Mutating a minibinder against chemosensory protein 2

The target is chemosensory protein 2 from Cicadomorpha: MTSEPDKDRYTTRFDNVDVEAVLRNERILRRYVDCALDKGPCTAEGRELKKRIPDALENDCAKCSELQRRQARHVLEFLVRHKRRYWDLLARKYDPDGAFRKKHGLGLED

The starting binder is: SEEDYTPEERRLLRTLQEMARAALRVLRALENGEEPSAEELEEAQQGAAVVFPLMGFGPFFFPN

Structure prediction before any mutation:
Amino acid sequence: MTSEPDKDRYTTRFDNVDVEAVLRNERILRRYVDCALDKGPCTAEGRELKKRIPDALENDCAKCSELQRRQARHVLEFLVRHKRRYWDLLARKYDPDGAFRKKHGLGLED
Amino acid sequence: SEEDYTPEERRLLRTLQEMARAALRVLRALENGEEPSAEELEEAQQGAAVVFPLMGFGPFFFPN
Repeated sequence: MTSEPDKDRYTTRFDNVDVEAVLRNERILRRYVDCALDKGPCTAEGRELKKRIPDALENDCAKCSELQRRQARHVLEFLVRHKRRYWDLLARKYDPDGAFRKKHGLGLED
Repeated sequence: SEEDYTPEERRLLRTLQEMARAALRVLRALENGEEPSAEELEEAQQGAAVVFPLMGFGPFFFPN
């Protein structure tokens, strides 16, 4: 195997973000989920991103590094496993026909 | 309207806001026909990998 993955990539200001701390904080997760569900206020950036979610769902992370792809799937699987109520609400709004979930093998069991 | 966020929670929210900003900056550049730098793209993809799943399922954006 070649060198460590982190040594061969651009460093960013987010390389040291503790994503697990974000995931463990249910109030923070709820704030973002509530914005997406139109149940609570959004930051200005969040509102602009929300407008673009449908287009993002039509893509997969074809150009992401393996590390980025793993990170995104980790967050999605956390929602499926530990925040199932929010997962189901988000899916009803943004994936009503189940196409994204079917394509990615995510949480289609009722 | 009043929030009781702890200082740690406020820090995490600011971090997520910055990640969302990084992703949005690149998305807007691409919509305008501009090319982001490789560093900006890496930063945006890292931010999107965390923020998009929390906001509606979309794990990513792709600069195609």

All structures and binding effects here are computed predictions that would need experimental confirmation.

Mutant 1. Binder E9 forms a salt bridge with target R27 and a hydrogen bond with N25, while binder E18 rests on target F14. Do E9→F and E18→Q push affinity up or down? Prediction: down, sharply. The mutant has no reliable placement. Losing E9's polar bonds may be responsible, though either mutation could contribute.

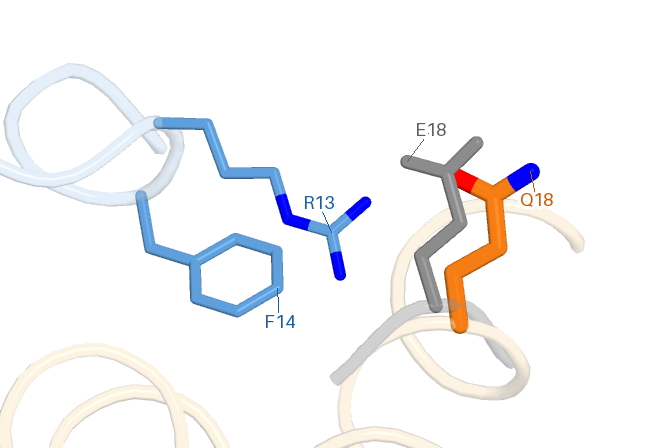
E18→Q, overlaid on the earlier pose near target R13 and F14, with the old side chain gray, the new orange and target residues blue. The close-ups each come from a single predicted structure, whose polar contacts are dashed; the text follows the consensus of the predictions, so the two can differ.

Mutant 2. Binder E43 touches target T12, R13 and F14, pairing its charge with R13. Does E43→L make the binder stickier? Prediction: no, about equally sticky, so the baseline stays. Leucine meets target T11, R13 and F14, and its packing may offset the lost salt bridge.

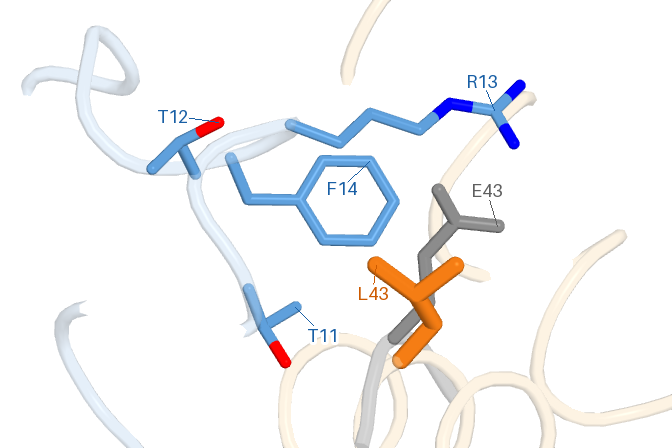
E43→L beside target T11, T12, R13 and F14.

Mutant 3. Binder A38 touches target Y10, and E43 pairs with target R13. Is binding increased, decreased or unchanged by A38→S with E43→V? Prediction: essentially unchanged, and neither is kept. Serine finds no lasting partner, while valine still meets target R13 and F14. Again the salt bridge seems dispensable.

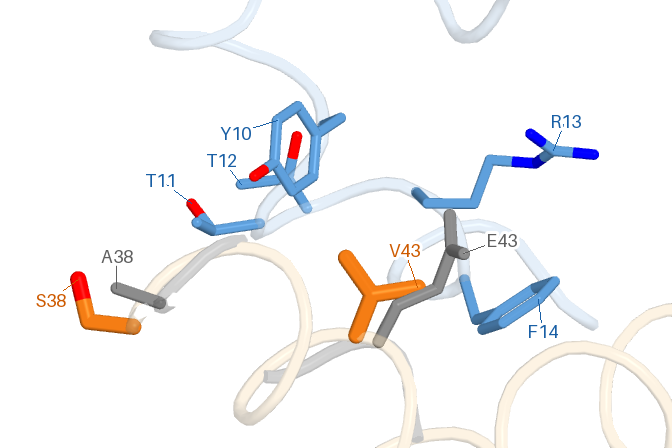
E43→V and A38→S with target Y10, R13 and F14.

Mutant 4. Binder Y5 leans on target R27, the charged partner of binder E9. How would you describe the impact of Y5→W with E9→K? Prediction: strongly negative, most likely. No dependable pose emerges. Lysine would face a like charge, although tryptophan's share is unknown.

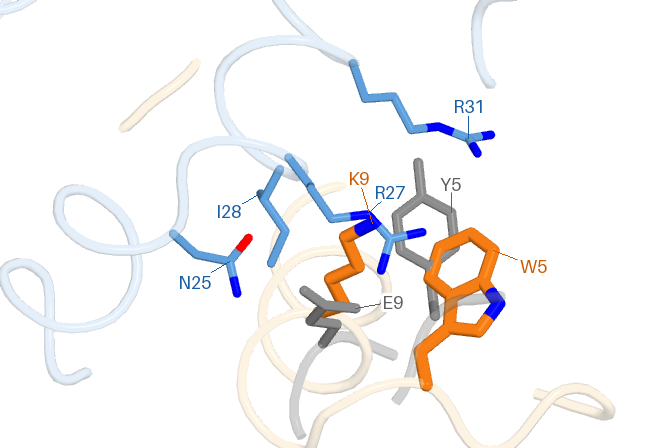
E9→K and Y5→W, overlaid on the earlier pose near target N25, R27, I28 and R31.

Mutant 5. Binder F57 touches target L57, and E9 bonds to target N25 and R27. Would you expect E9→R with F57→Y to raise or lower affinity? Prediction: lower it greatly. The binder's position becomes uncertain. Arginine cannot replace the acid's attraction to target R27, and tyrosine's effect cannot be separated out.

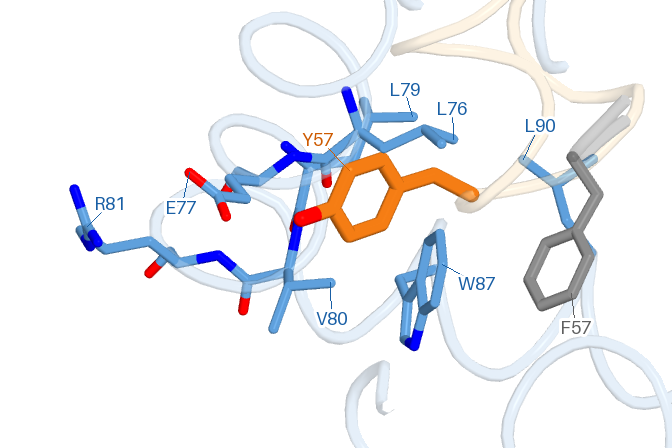
F57→Y, overlaid on the earlier pose near target L76, L79, W87 and L90.

Mutant 6. Besides its polar bonds, binder E9 packs against target N25, R27 and I28. Is the binder stickier with E9→G alone? Prediction: no, far less sticky, with no convincing pose. Glycine can also loosen a helix, but the simplest explanation for all the position 9 results is that glutamate anchors this end of the interface.

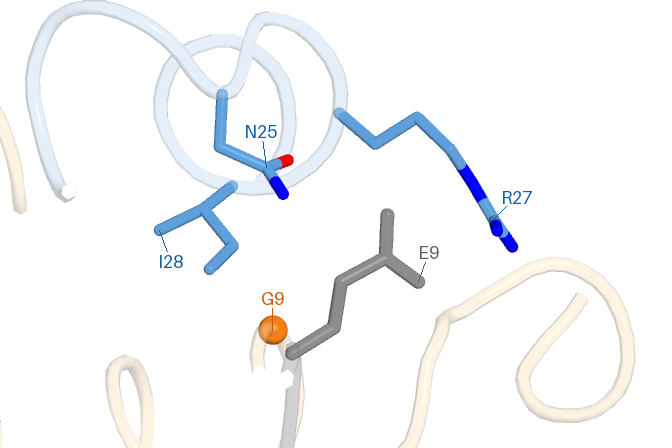
E9→G, overlaid on the earlier pose near target N25, R27 and I28.

Mutant 7. Binder Q45, in the second helix, lies against target Q68. Classify binding after Q45→L as increased, decreased or unchanged. Prediction: increased, and this becomes the baseline. Leucine keeps target Q68 and adds C61 and C64, whose nonpolar surfaces probably suit it better than an amide. Nearby, binder E35 and L41 pick up target K63.

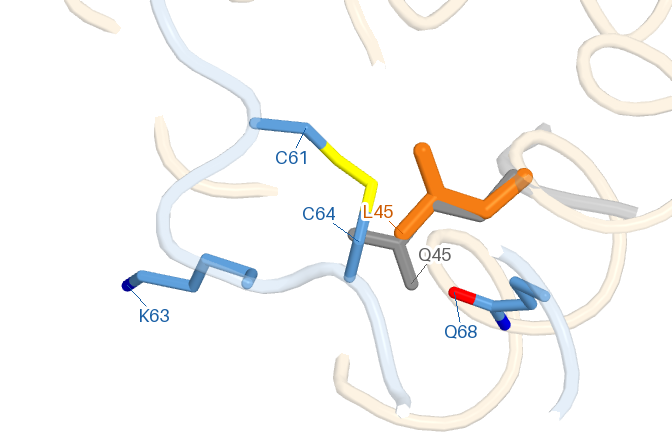
Q45→L among target C61, K63, C64 and Q68.

Mutant 8. Binder L54 nestles against target L29 and L79. What impact does L54→F have on binding? Prediction: negative, most likely, so leucine stays. The ring only grazes target L79 and L90, suggesting that shape matters here as well as hydrophobicity.

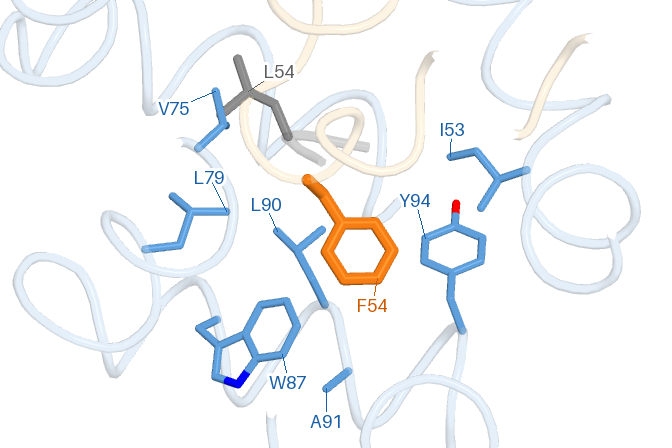
L54→F near target L79, W87 and L90.

Mutant 9. Binder L45 covers target C61, C64 and Q68, while binder M55 contacts target Y32, A36, G46 and L49. Do L45→Q and M55→F move affinity up or down? Prediction: down. Glutamine makes only glancing contact, and phenylalanine trades target G46 and L49 for I53. Undoing the earlier gain could explain the drop without any help from the ring.

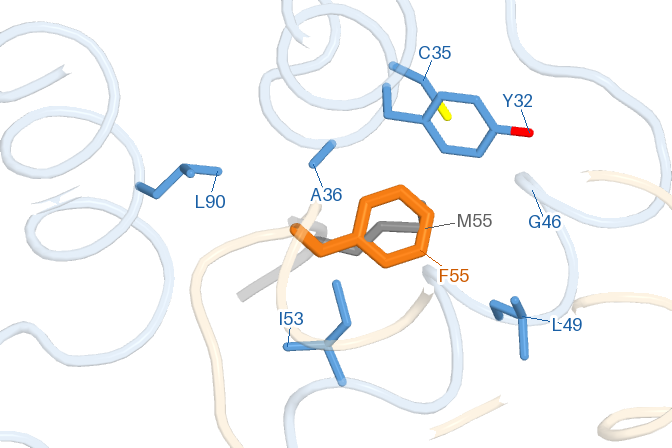
M55→F among target Y32, A36, L49 and I53.

Mutant 10. Binder A49 sits against target Q71 and A72, and M55 reaches from target Y32 to L49. Do A49→Y and M55→L make a stickier binder? Prediction: no, much less sticky. Tyrosine meets target C61, C64 and A72, while leucine retains only Y32. A large ring in alanine's place may disturb the fit, though both mutations could matter.

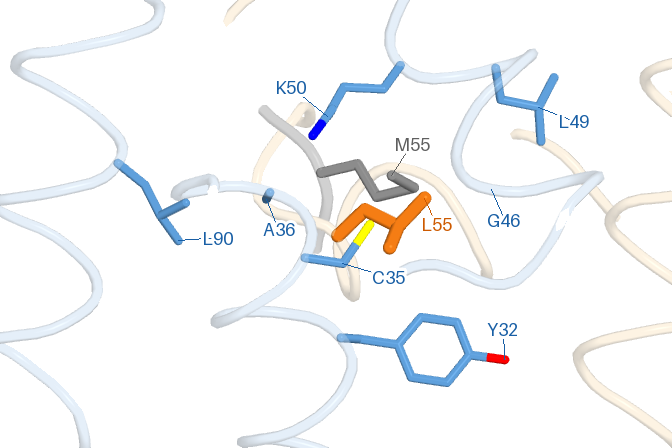
M55→L near target Y32, A36, G46 and L49.

Mutant 11. Binder G56, in a loop between helices, brushes target L90 and Y94. Does G56→A leave binding increased, decreased or unchanged? Prediction: decreased. Alanine gains packing against target Y94, but binder contacts with target R31 and K63 disappear. The turn may need backbone angles that glycine adopts more easily.

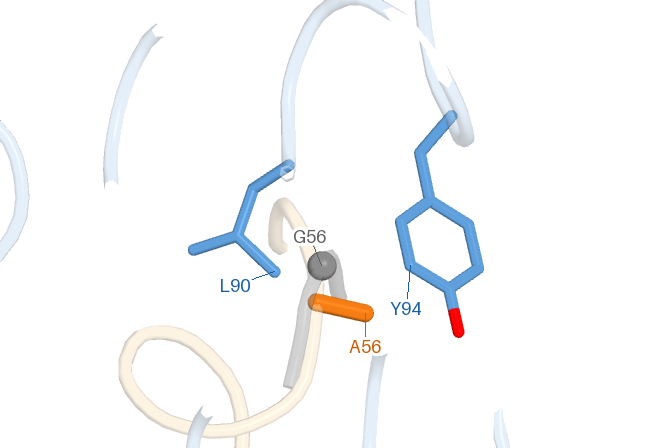
G56→A beside target L90 and Y94.

Mutant 12. Binder E43 pairs with target R13, and G56 lies lightly against target L90 and Y94. How do E43→S and G56→A together affect binding? Prediction: negatively, most likely. Serine touches target T12 and F14 without the salt bridge, and alanine holds no steady contact. G56→A already hurts alone, so serine need not be at fault.

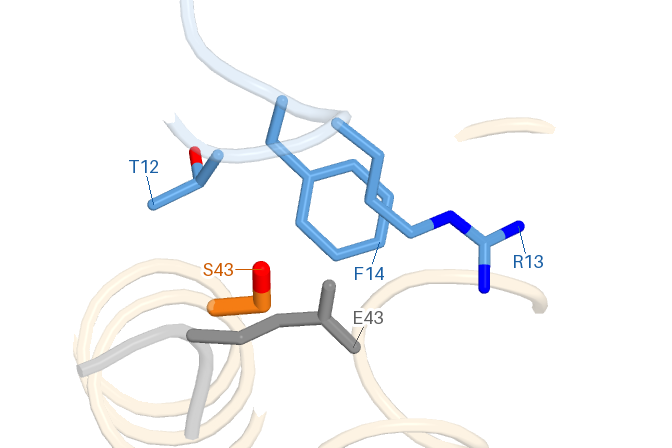
E43→S beside target T12, R13 and F14.

Mutant 13. Binder A49 meets target Q71 and A72, while binder F60 packs against target C61 and shares a backbone hydrogen bond with it. Which way do A49→Y and F60→L push affinity? Prediction: far down. Tyrosine hydrogen-bonds to the backbone of target L67, while leucine leaves C61 for I53 and L57. Both mutants carrying Y49 fare badly, hinting at crowding, though neither isolates it.

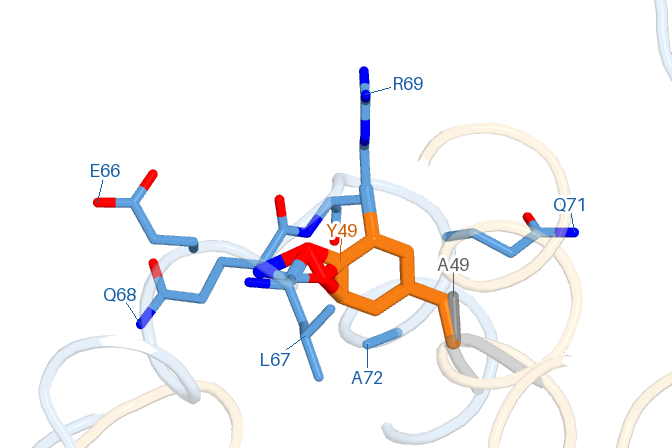
A49→Y near target L67, Q68, Q71 and A72.

Mutant 14. Binder A23 skims target L49, and binder P63 rests on target D60 and R69. Is the binder stickier with A23→M and P63→E? Prediction: no, less sticky. Methionine packs against target L49, but glutamate finds no stable partner. Losing proline's contacts and rigidity may outweigh the added packing.

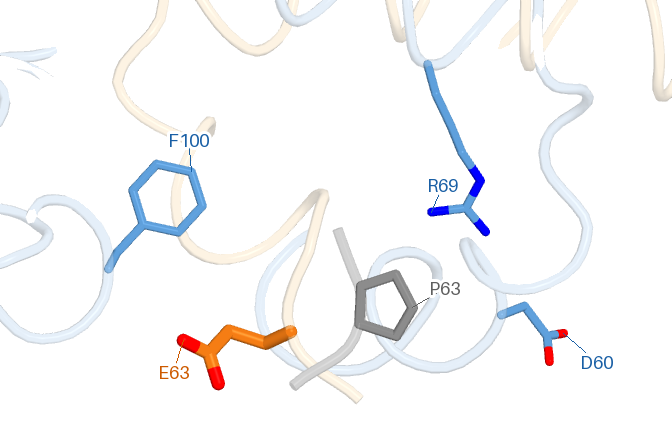
P63→E near target D60, R69 and F100.

Mutant 15. Binder Q17 grazes target Y32 and E45, while M55 contacts target Y32, A36, G46 and L49. Is binding increased, decreased or unchanged by Q17→R with M55→L? Prediction: increased, and both join the baseline. Arginine touches target T43 and forms a salt bridge with E45, while leucine packs against L49. The charge pair is a plausible cause, but the credit cannot be divided. L55's acceptance here adds suspicion to Y49 in mutant 10.

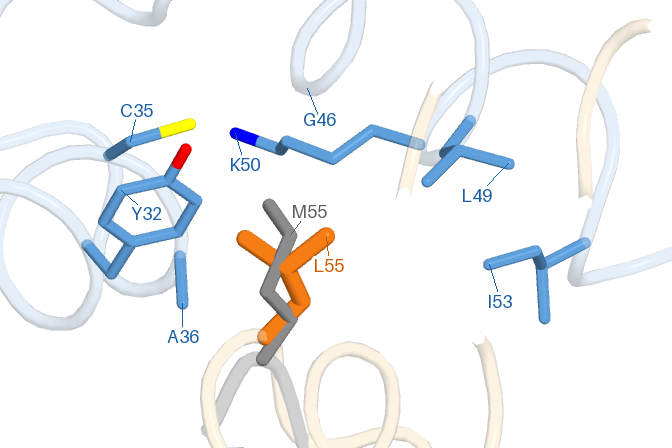
M55→L among target Y32, A36, L49 and I53.

Mutant 16. Binder L12 touches target A21, V22 and N25, and E43 still pairs with target R13. How would you judge L12→I with E43→L? Prediction: positive, most likely, and both enter the baseline. Isoleucine trades target A21 for I28, and leucine lies against target Y10, R13 and F14. E43→L was neutral on an earlier baseline, so isoleucine's branched shape may be helping, though it is never tried alone.

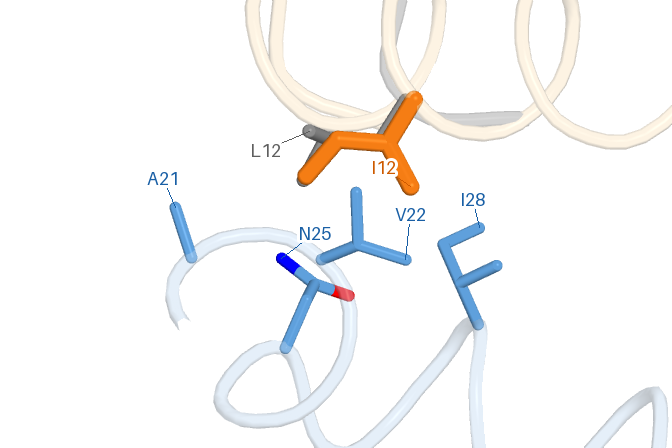
L12→I among target A21, V22, N25 and I28.

Mutant 17. Binder F57 now contacts target K50, I53, P54 and Y94, while binder F62 contacts target A72, R73, L76, F100 and H104. Do F57→L and F62→L send affinity up or down? Prediction: down. L57 of the binder loses target K50 and Y94 while gaining L49, and L62 loses target A72 and R73. The smaller side chains probably fill these sites less fully.

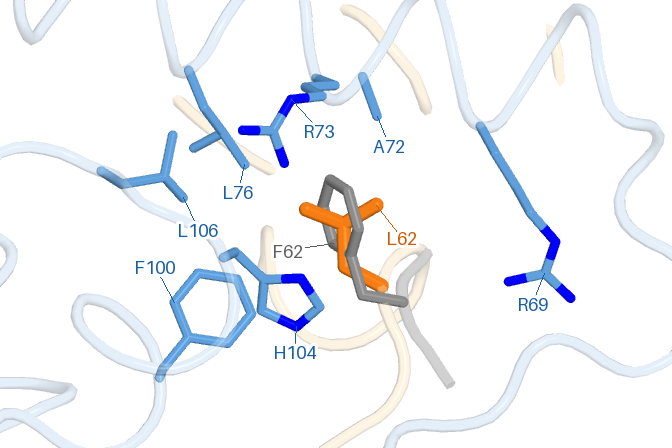
F62→L near target A72, R73, L76, F100 and H104.

Mutant 18. Binder Q46 rests on target F14 and hydrogen-bonds to D15. Does Q46→S make the binder stickier? Prediction: no, about equally sticky, so glutamine stays. Serine only brushes target T12, F14 and Q68. The lost hydrogen bond apparently adds little, perhaps because water can replace it.

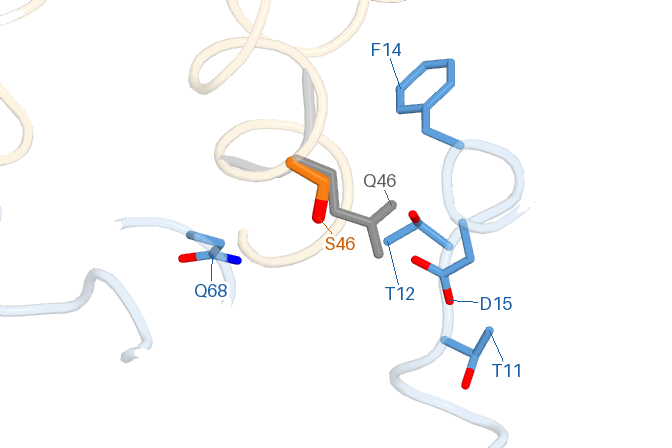
Q46→S near target T12, F14, D15 and Q68.

Mutant 19. Binder F61 packs against target C64 and A72, and F62 spans target A72, R73, L76, F100 and H104. Classify the effect of F61→W with F62→W on binding. Prediction: greatly decreased. W61 just grazes target L57, and W62 has no lasting contact. The larger rings may not fit where phenylalanine does.

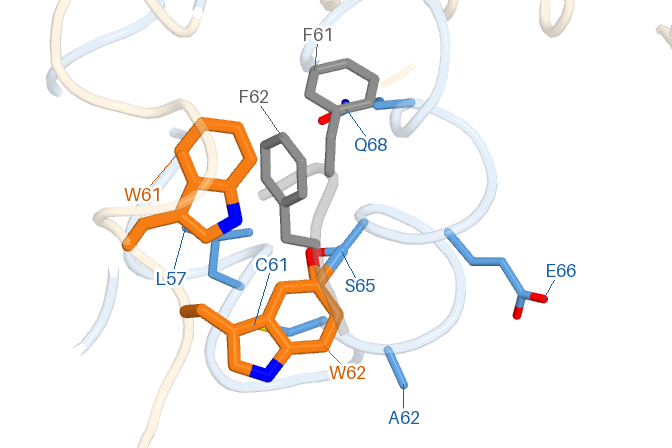
F61→W and F62→W near target L57, C61 and Q68, with the old binder overlaid on the new pose.

The best design is mutant 16, which carries L12→I, Q17→R, E43→L, Q45→L and M55→L and is predicted to bind far better than the start: SEEDYTPEERRILRTLREMARAALRVLRALENGEEPSAEELELALQGAAVVFPLLGFGPFFFPN

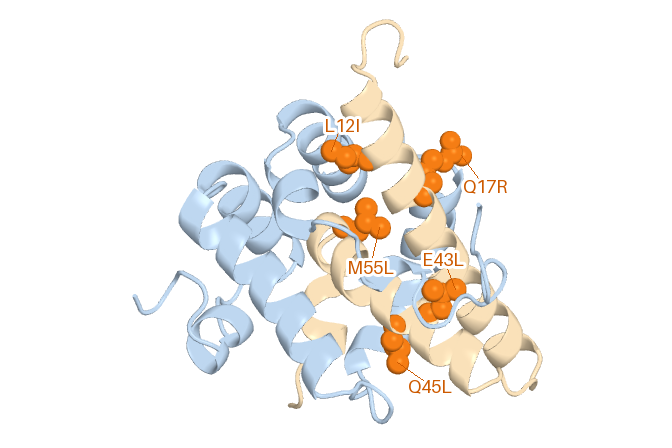
The final complex, with the target pale blue, the binder pale orange and the mutated side chains as orange spheres.

The predictions favor a binder with well-placed charges and closely fitted hydrophobic side chains. The clearest requirement is glutamate at binder position 9, facing target R27 and N25. Arginine at 17, alongside binder R21, complements target E45. Among nonpolar positions, leucine at 45 against target C64 and Q68 has the most direct support. Leucine also suits 54 and 55, and isoleucine suits 12. Phenylalanines at binder 57 and 60 to 62 cover a broad target surface that includes I53, L57, A72, L76 and F100. Binder positions 43 and 46 are more forgiving.

The predictions argue against replacing binder E9 or G56, or putting phenylalanine at 54. Less certainly, since these mutations come in pairs, they disfavor tyrosine at 49, glutamate at 63, and shrinking or enlarging the C-terminal phenylalanines.